A binder to the ArsR/SmtB family transcription factor from Fibrella forsythiae has to satisfy two kinds of chemistry at once. The largely helical site mixes leucines and alanines, which suit nonpolar partners, with glutamines and charged residues, which are costly to bury without hydrogen bonds. All structures and changes in binding described here came from computational prediction rather than experiment.

Target sequence: MPYQPTSTFEQAAYLLKGIAHPLRMQILKLLEQTPGLSVTDLMDRLQAEQSLVSHHLTRMRRKGLVVAEREGKNAYYSLSDQRFVTIIDLILDSRQLKALLGKAARGLAT

Starting nanobody: QVQLQESGGGVVGPGGSLRLACAFSGRTDGIYVIAWFRQTPGEERDFVAAIFLSSGVTSYGDFVEGRFTITRDNAKNTVNLQMNFLKPEDTADYYCAAFEIPGFEVTAQYWGQGTQVTVSS

Folding the sequences together gives this model.
């Protein structure tokens, strides 16, 4: 059965599903802070294996969440649109953010 | 590493306003959130407000009740806290802090020296 999502809302849902993964959200936030990171840079910051990071970057690029520029044998990734991080931050703007920062302030060590 | 300096504290009457500023300098890559906390003697620091540096999304402590507004001035590298309708219970030392929170886990935090706000009749 060929399913053809043609409505504006189906296309929006497809994009949001592309964001809805913990590692992808972390990748998007890192790229927002520092554009032009390689797979190795992301592996180091995420403490994640190359195959996992590459897998998600490939999917995210196909969905238009990130752009890649090749230089030599490496690809360097950047956000395609700041609004994807804004969505994430709006979700994280909650009691969880307040609790996270309060806990850190009381402990002073992390 | 980032360095933070608060200013704008002072003495004001009830119902008054003050504008605190947090100037940040040095290395800012990796800083995701700048926040204000306040502390009275013998108590823990209370969360006042936070702003995500790039997106501008904000969060506030419950006691703020719409009276305070946190903003960022990119040209001056400052994060400001506009405090309106001040009450005596707002009297405290106010601290600016910067947080690295990749993956929604605090991996580093940096603090200013604080600025005193006194609300007295």

Residues are numbered sequentially along each chain, without an antibody numbering scheme. Mutations were always in the nanobody, and residues of the target are marked as such. Each variant was built on and compared with the reference, the best design up to that point.

## Variant 1: T28M/Y32L/F99M

In CDR1, T28 grazed target Q33 and Y32 lay against target K29 and Q33, while F99 in CDR3 contacted target L101. The mutations were predicted to destabilize the complex severely. No reliable pose emerged, so the loss of aromatic packing was only a possible cause.

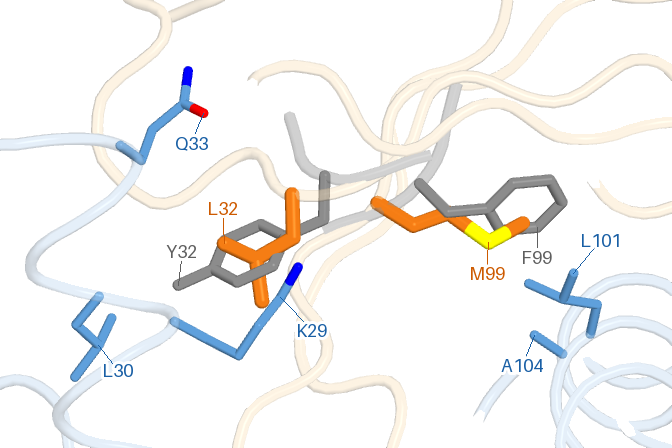
Y32L and F99M near target K29, Q33 and L101, with old side chains gray, new ones orange and target residues blue. The close-ups each come from a single predicted structure, whose polar contacts are dashed; the discussion ignores those that don't recur across predictions.

## Variant 2: Y32V/P102V

Y32 was mutated again, alongside P102, which brushed target L30. Predicted binding was essentially unchanged. V32 retained contact with target Q33 but not K29, and V102 lay loosely by target L30 and Q33, suggesting that the tyrosine ring was dispensable.

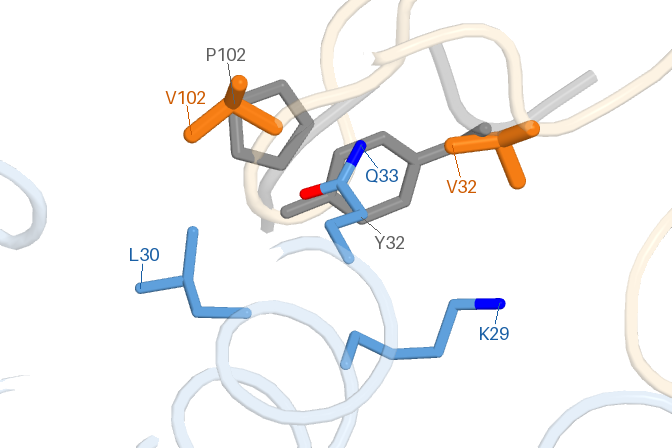
Y32V and P102V beside target K29, L30 and Q33.

## Variant 3: S54E/V57L

In CDR2, S54 hydrogen-bonded to target E32, and V57 rested on target D89, L90 and D93. This variant ranked worse and could not be placed with confidence. A glutamate may have been repelled by these acidic neighbours, although the bulkier leucine could also have contributed.

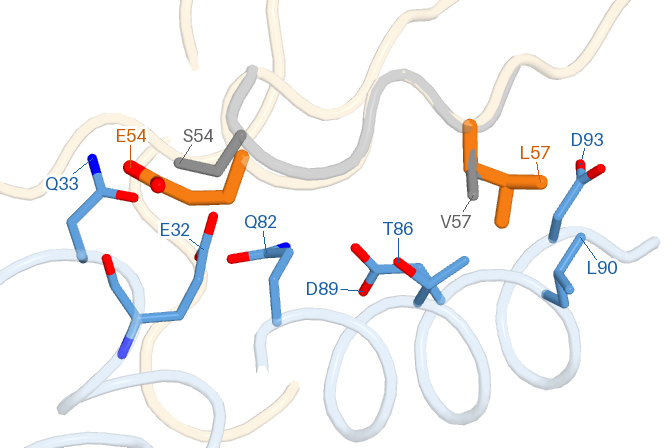
S54E and V57L laid onto the earlier pose, near target E32, D89, L90 and D93.

## Variant 4: Y32N/S59N/E105N

Asparagine replaced Y32, which lay on target K29 and Q33; S59, which hydrogen-bonded to target D93; and E105, which skirted target L100. The variant was predicted to bind much more tightly and became the reference. N59 now sat against target S94 and L97, whereas N32 and N105 made little contact. The backbones of nanobody G30 and G103 gained hydrogen bonds to target Q33 and Q26, respectively. The loops may have settled more favorably, but no single mutation could be credited.

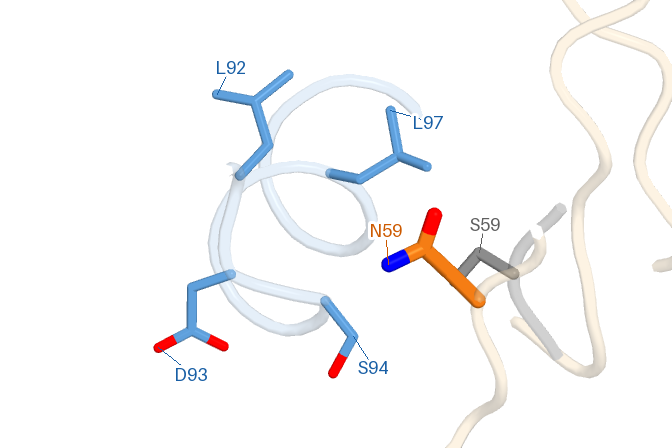
S59N beside target D93, S94 and L97.

## Variant 5: G30L/S54T/F104R

G30 bonded to target Q33 through its backbone, S54 hydrogen-bonded to target E32 and Q82, and F104 covered target L92, L97 and L100. Predicted binding was far weaker. L30 added packing on target Q33, but T54 lost the serine's hydrogen bonds and R104 turned to target Q26. Uncovering the leucine patch was a likely cost.

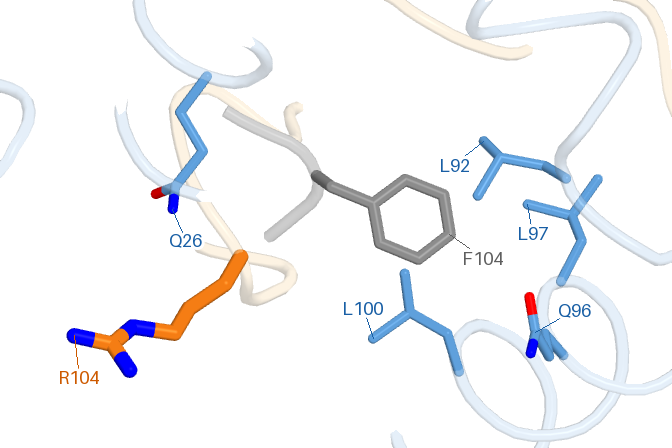
F104R with target Q26, L92, L97 and L100.

## Variant 6: G30E/F99Y/P102V

G30 and P102 both met target Q33, and F99 lay against target L101. A weaker binder was expected from this combination. E30 added a hydrogen bond to target Q33, Y99 bonded to the backbone of target L101, and V102 shifted to target L30. Nanobody F104, however, left target L97 and L100, which may have outweighed the polar gains.

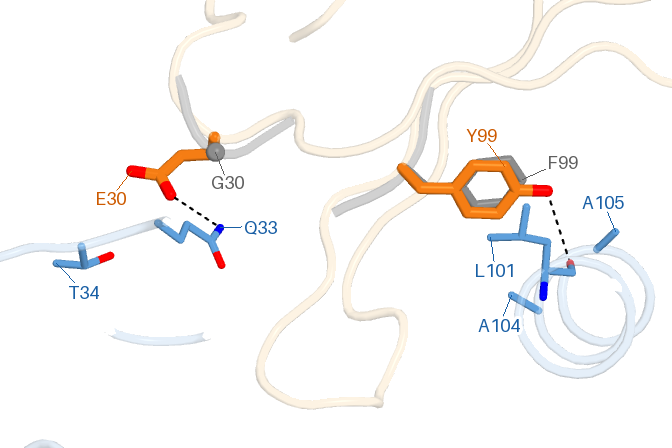
F99Y and G30E near target Q33 and L101.

## Variant 7: N59S/F104G

N59 contacted target S94 and L97, adjoining the leucines beneath F104. Shortening both side chains was predicted to destabilize the complex greatly. S59 kept only target S94, and G104 scarcely reached target L100. Both had withdrawn from target L97, probably leaving this nonpolar surface poorly covered.

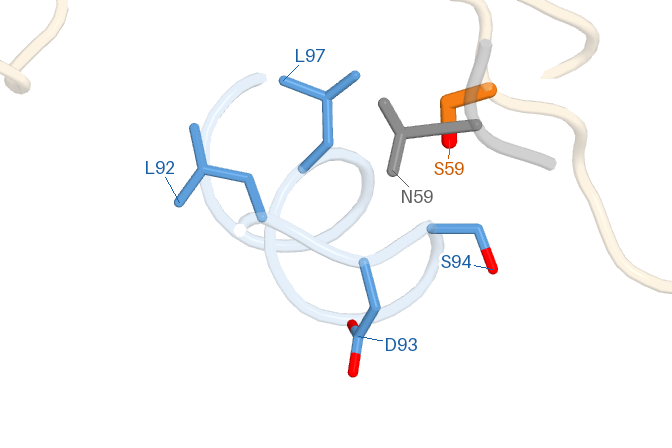
N59S near target S94 and L97.

## Variant 8: G30S/N32F/N59S

G30 bonded to target Q33, N32 grazed it, and N59 lay on target S94 and L97. The variant ranked far worse. Its pose was too uncertain for contacts to explain the loss.

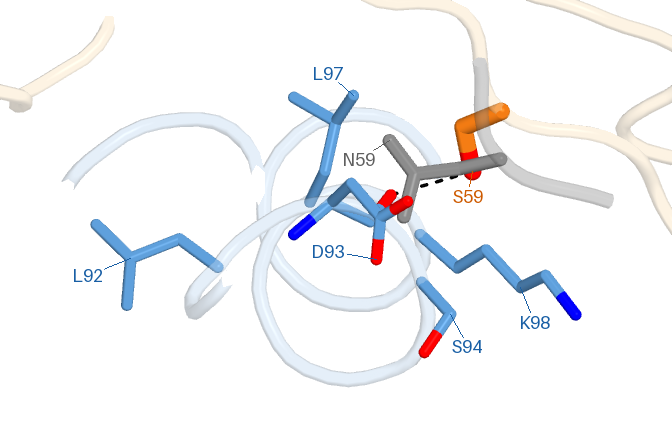
N59S with target D93, S94, L97 and K98.

## Variant 9: G30I/F52Y

Here G30, with its backbone bond to target Q33, was mutated along with F52, which contacted target D89 and L97. The pair ranked about level with the reference. I30 and Y52 preserved those contacts, so both positions apparently had room for the added atoms.

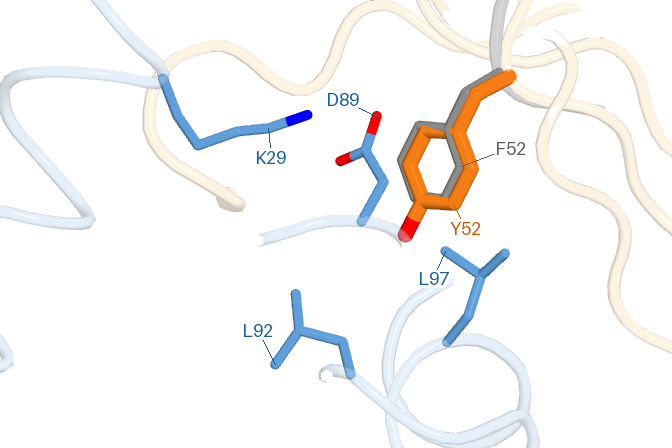
F52Y beside target D89 and L97.

## Variant 10: F99M/Q109H

F99 rested on target L101, while Q109 lay against target A104 and hydrogen-bonded to its backbone. The variant was predicted to bind much more weakly. M99 and H109 kept their packing partners, but the hydrogen bond disappeared and nanobody F104 lost target L97. Histidine may have been unable to reproduce the reach of the glutamine amide.

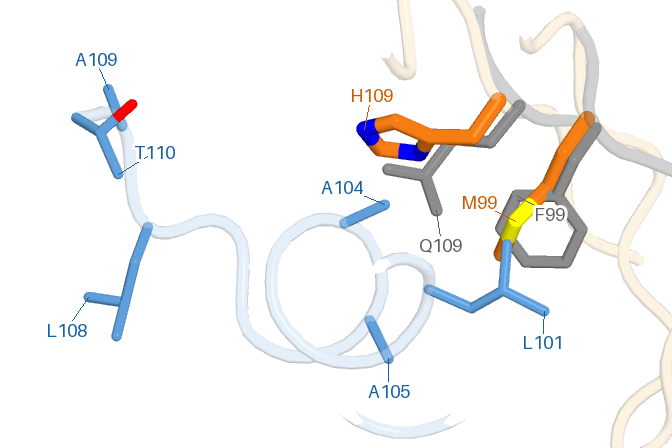
Q109H and F99M near target L101, A104 and L108.

## Variant 11: G30S/N32F/P102R

All three original residues adjoined target Q33: G30 by a backbone bond, N32 loosely and P102 by packing. The result was expected to be a far weaker binder. F32 contacted target K29 and Q33, and R102 reached target R45 and L46, bonding to the R45 backbone. S30 lost steady contact, however, and nanobody N59 and F104 both left target L97. The new contacts seemingly came at the expense of the original fit.

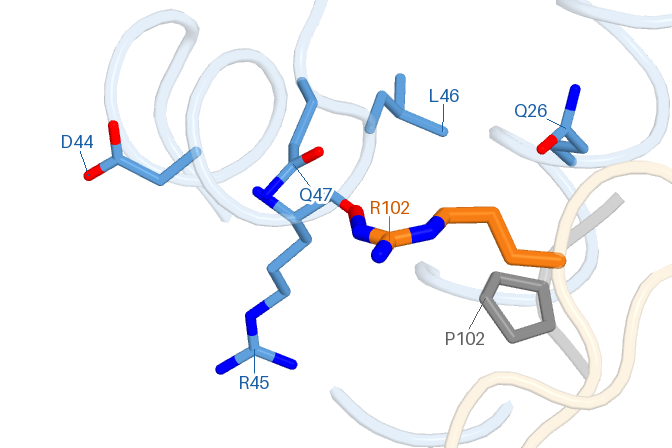
P102R near target R45 and L46, with the old binder laid onto the new pose.

## Variant 12: N32H/S55K/I101E

N32 brushed target Q33, S55 touched target T86 and hydrogen-bonded to D89, and I101 lay loosely near target Q33, L100 and L101. Predicted binding weakened sharply, and no dependable pose was found. Lysine may have been too long for the serine's niche, or glutamate unsuited to the nearby leucines.

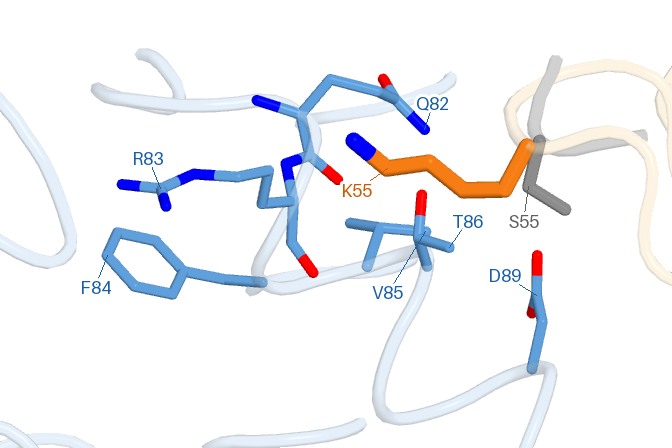
S55K laid onto the earlier pose, near target T86 and D89.

## Variant 13: N59M/Q109I

Nonpolar side chains replaced N59, on target S94 and L97, and Q109, bonded to the backbone of target A104. The design ranked much worse. M59 contacted target L97 and K98, and I109 contacted target A104 and L108. Nanobody Y60 and D62 also engaged target K98, yet these gains apparently could not offset the lost contact with target S94 and lost hydrogen bonds to target A104 and Q26.

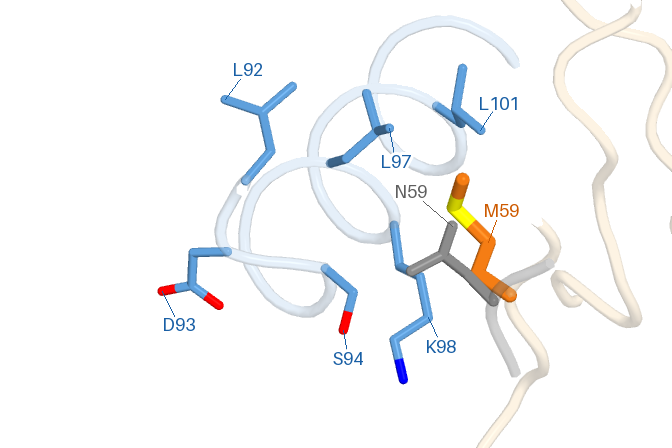
N59M beside target S94, L97 and K98.

## Variant 14: F104G/N105G

F104 covered target L92, L97 and L100, whereas N105 only skirted the last. The double mutation was predicted to destabilize the complex. Both glycines made only marginal contact with target L100. Nanobody I101 now rested on that leucine, but probably could not replace the ring's broad coverage.

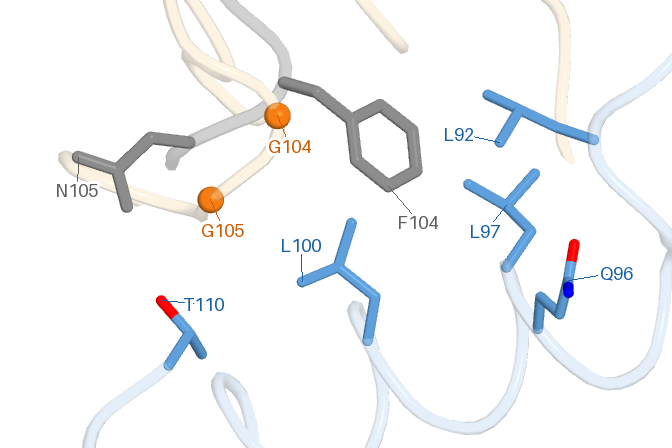
F104G and N105G near target L92, L97 and L100.

## Variant 15: G30S/S55K

G30 hydrogen-bonded to target Q33, and S55 to target D89. Predicted binding was much weaker, with no trustworthy pose. Although lysine can pair with aspartate, that position may have required a short donor. G30S had also appeared only in poorly ranked variants, so the cause remained ambiguous.

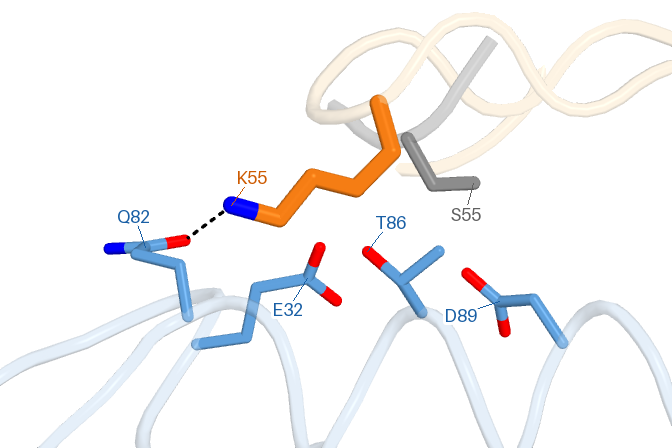
S55K near target T86 and D89.

## Variant 16: N59S/N105Q/Q109I

N59 lay on target S94 and L97, N105 brushed target L100, and Q109 bonded to target A104. This variant was expected to be a much weaker binder. S59 merely grazed target D93, Q105 had no lasting contact, and I109 contacted target A104 and L108 without a hydrogen bond. The losses at 59 and 109 again offered a plausible explanation.

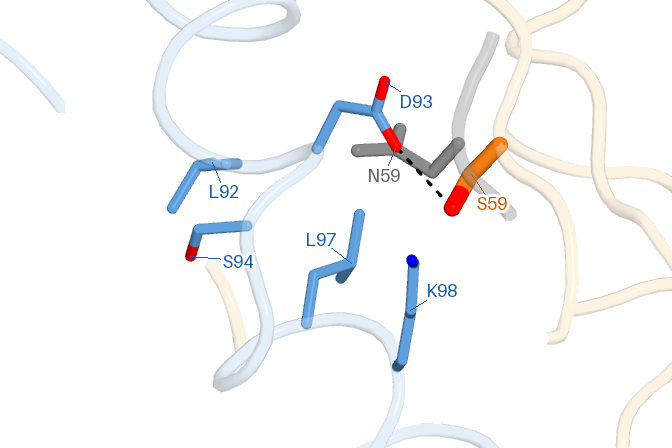
N59S with target D93, S94 and L97.

## Variant 17: S54R/G103I

S54 hydrogen-bonded to target E32 and Q82, and the G103 backbone to target Q26. The mutations were predicted to stabilize the complex and were carried into the new reference. R54 lay against target E32 and Q33, and I103 against target Q26 and L30. Added nonpolar contact or a positive charge near the glutamate may have compensated for the lost hydrogen bonds, although no salt bridge was modelled there.

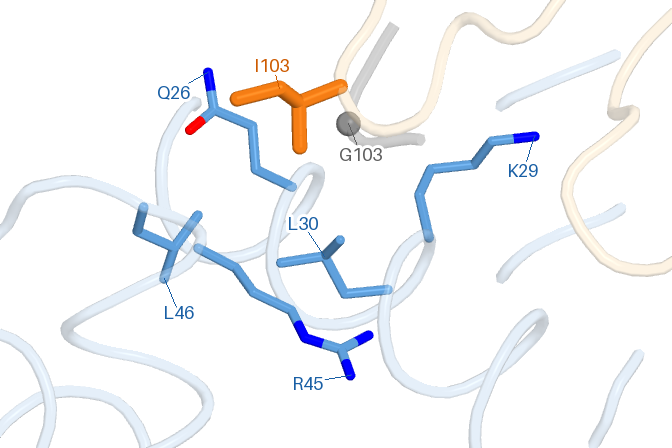
G103I beside target Q26 and L30.

## Variant 18: R54L/S55K

R54 contacted target E32 and Q33, while S55 sat against target T86 and D89, hydrogen-bonding to the latter. The variant ranked far worse. As with every S55K variant, no convincing pose formed, which pointed to the lysine without isolating it.

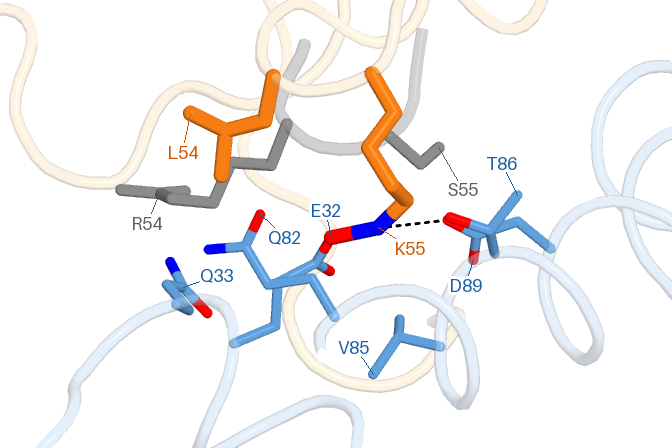
S55K and R54L near target E32, Q33, T86 and D89.

## Variant 19: G30L/L53W

G30 now only grazed target Q33, and L53 had no persistent target contact. Predicted binding was stronger, and both mutations were retained. L30 restored the backbone bond to target Q33 and packed against it, a plausible benefit that suggested the loss in variant 5 arose from the accompanying mutations. W53 made no steady contact, so any contribution from it was unexplained.

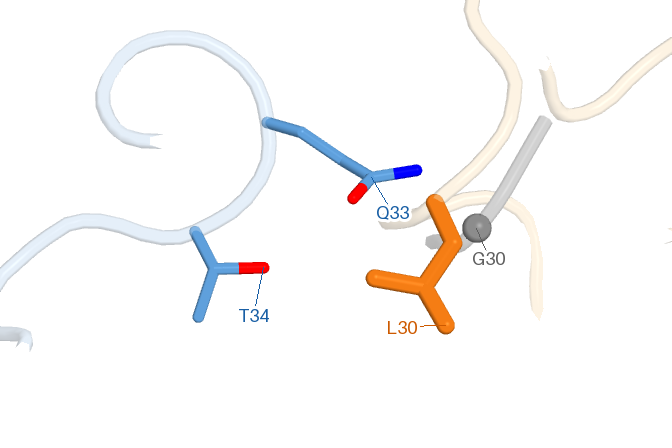
G30L beside target Q33 and T34.

## The resulting design

Variant 19 was the best overall, carrying G30L/Y32N/L53W/S54R/S59N/G103I/E105N. It ranked far better than the starting nanobody and had a confidently predicted interface.

Final sequence: QVQLQESGGGVVGPGGSLRLACAFSGRTDLINVIAWFRQTPGEERDFVAAIFWRSGVTNYGDFVEGRFTITRDNAKNTVNLQMNFLKPEDTADYYCAAFEIPIFNVTAQYWGQGTQVTVSS

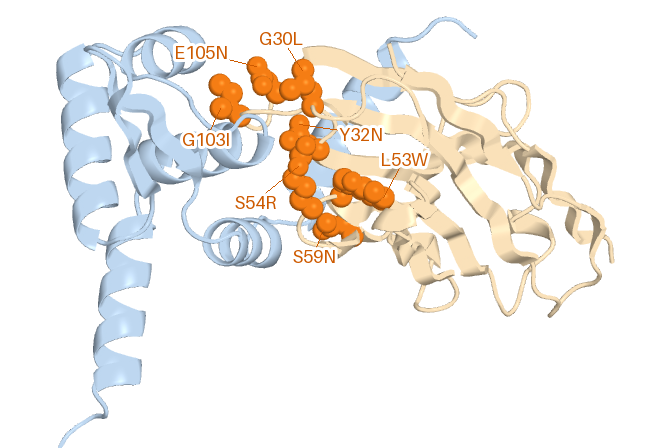
The final complex, with the target pale blue, the binder pale orange and side chains that differ from the start as orange spheres.

The predictions favored nonpolar coverage of the target's leucines: nanobody F104 on target L92, L97 and L100, an aromatic ring at 52 on target L97, and F99 on target L101. Framework residues, never varied, extended the interface, with F37, F47 and W111 lying along target K98 to L108 and E44 forming a salt bridge with target R106.

Around this core, the favored nanobody side chains were a short hydrogen-bond donor at 55 for target D89, asparagine at 59 against target S94 and L97, and glutamine at 109 for the backbone of target A104. At the other edge, the best design placed L30 and N32 at target Q33, R54 at target E32, and I103 on target Q26 and L30.

Because mutations were always combined, individual preferences remained inferences. The predictions nevertheless argued against removing the ring at 104, replacing N59 or Q109, and introducing serine at 30, glutamate at 54 or lysine at 55. New contacts elsewhere generally did not compensate for losing those with target L97.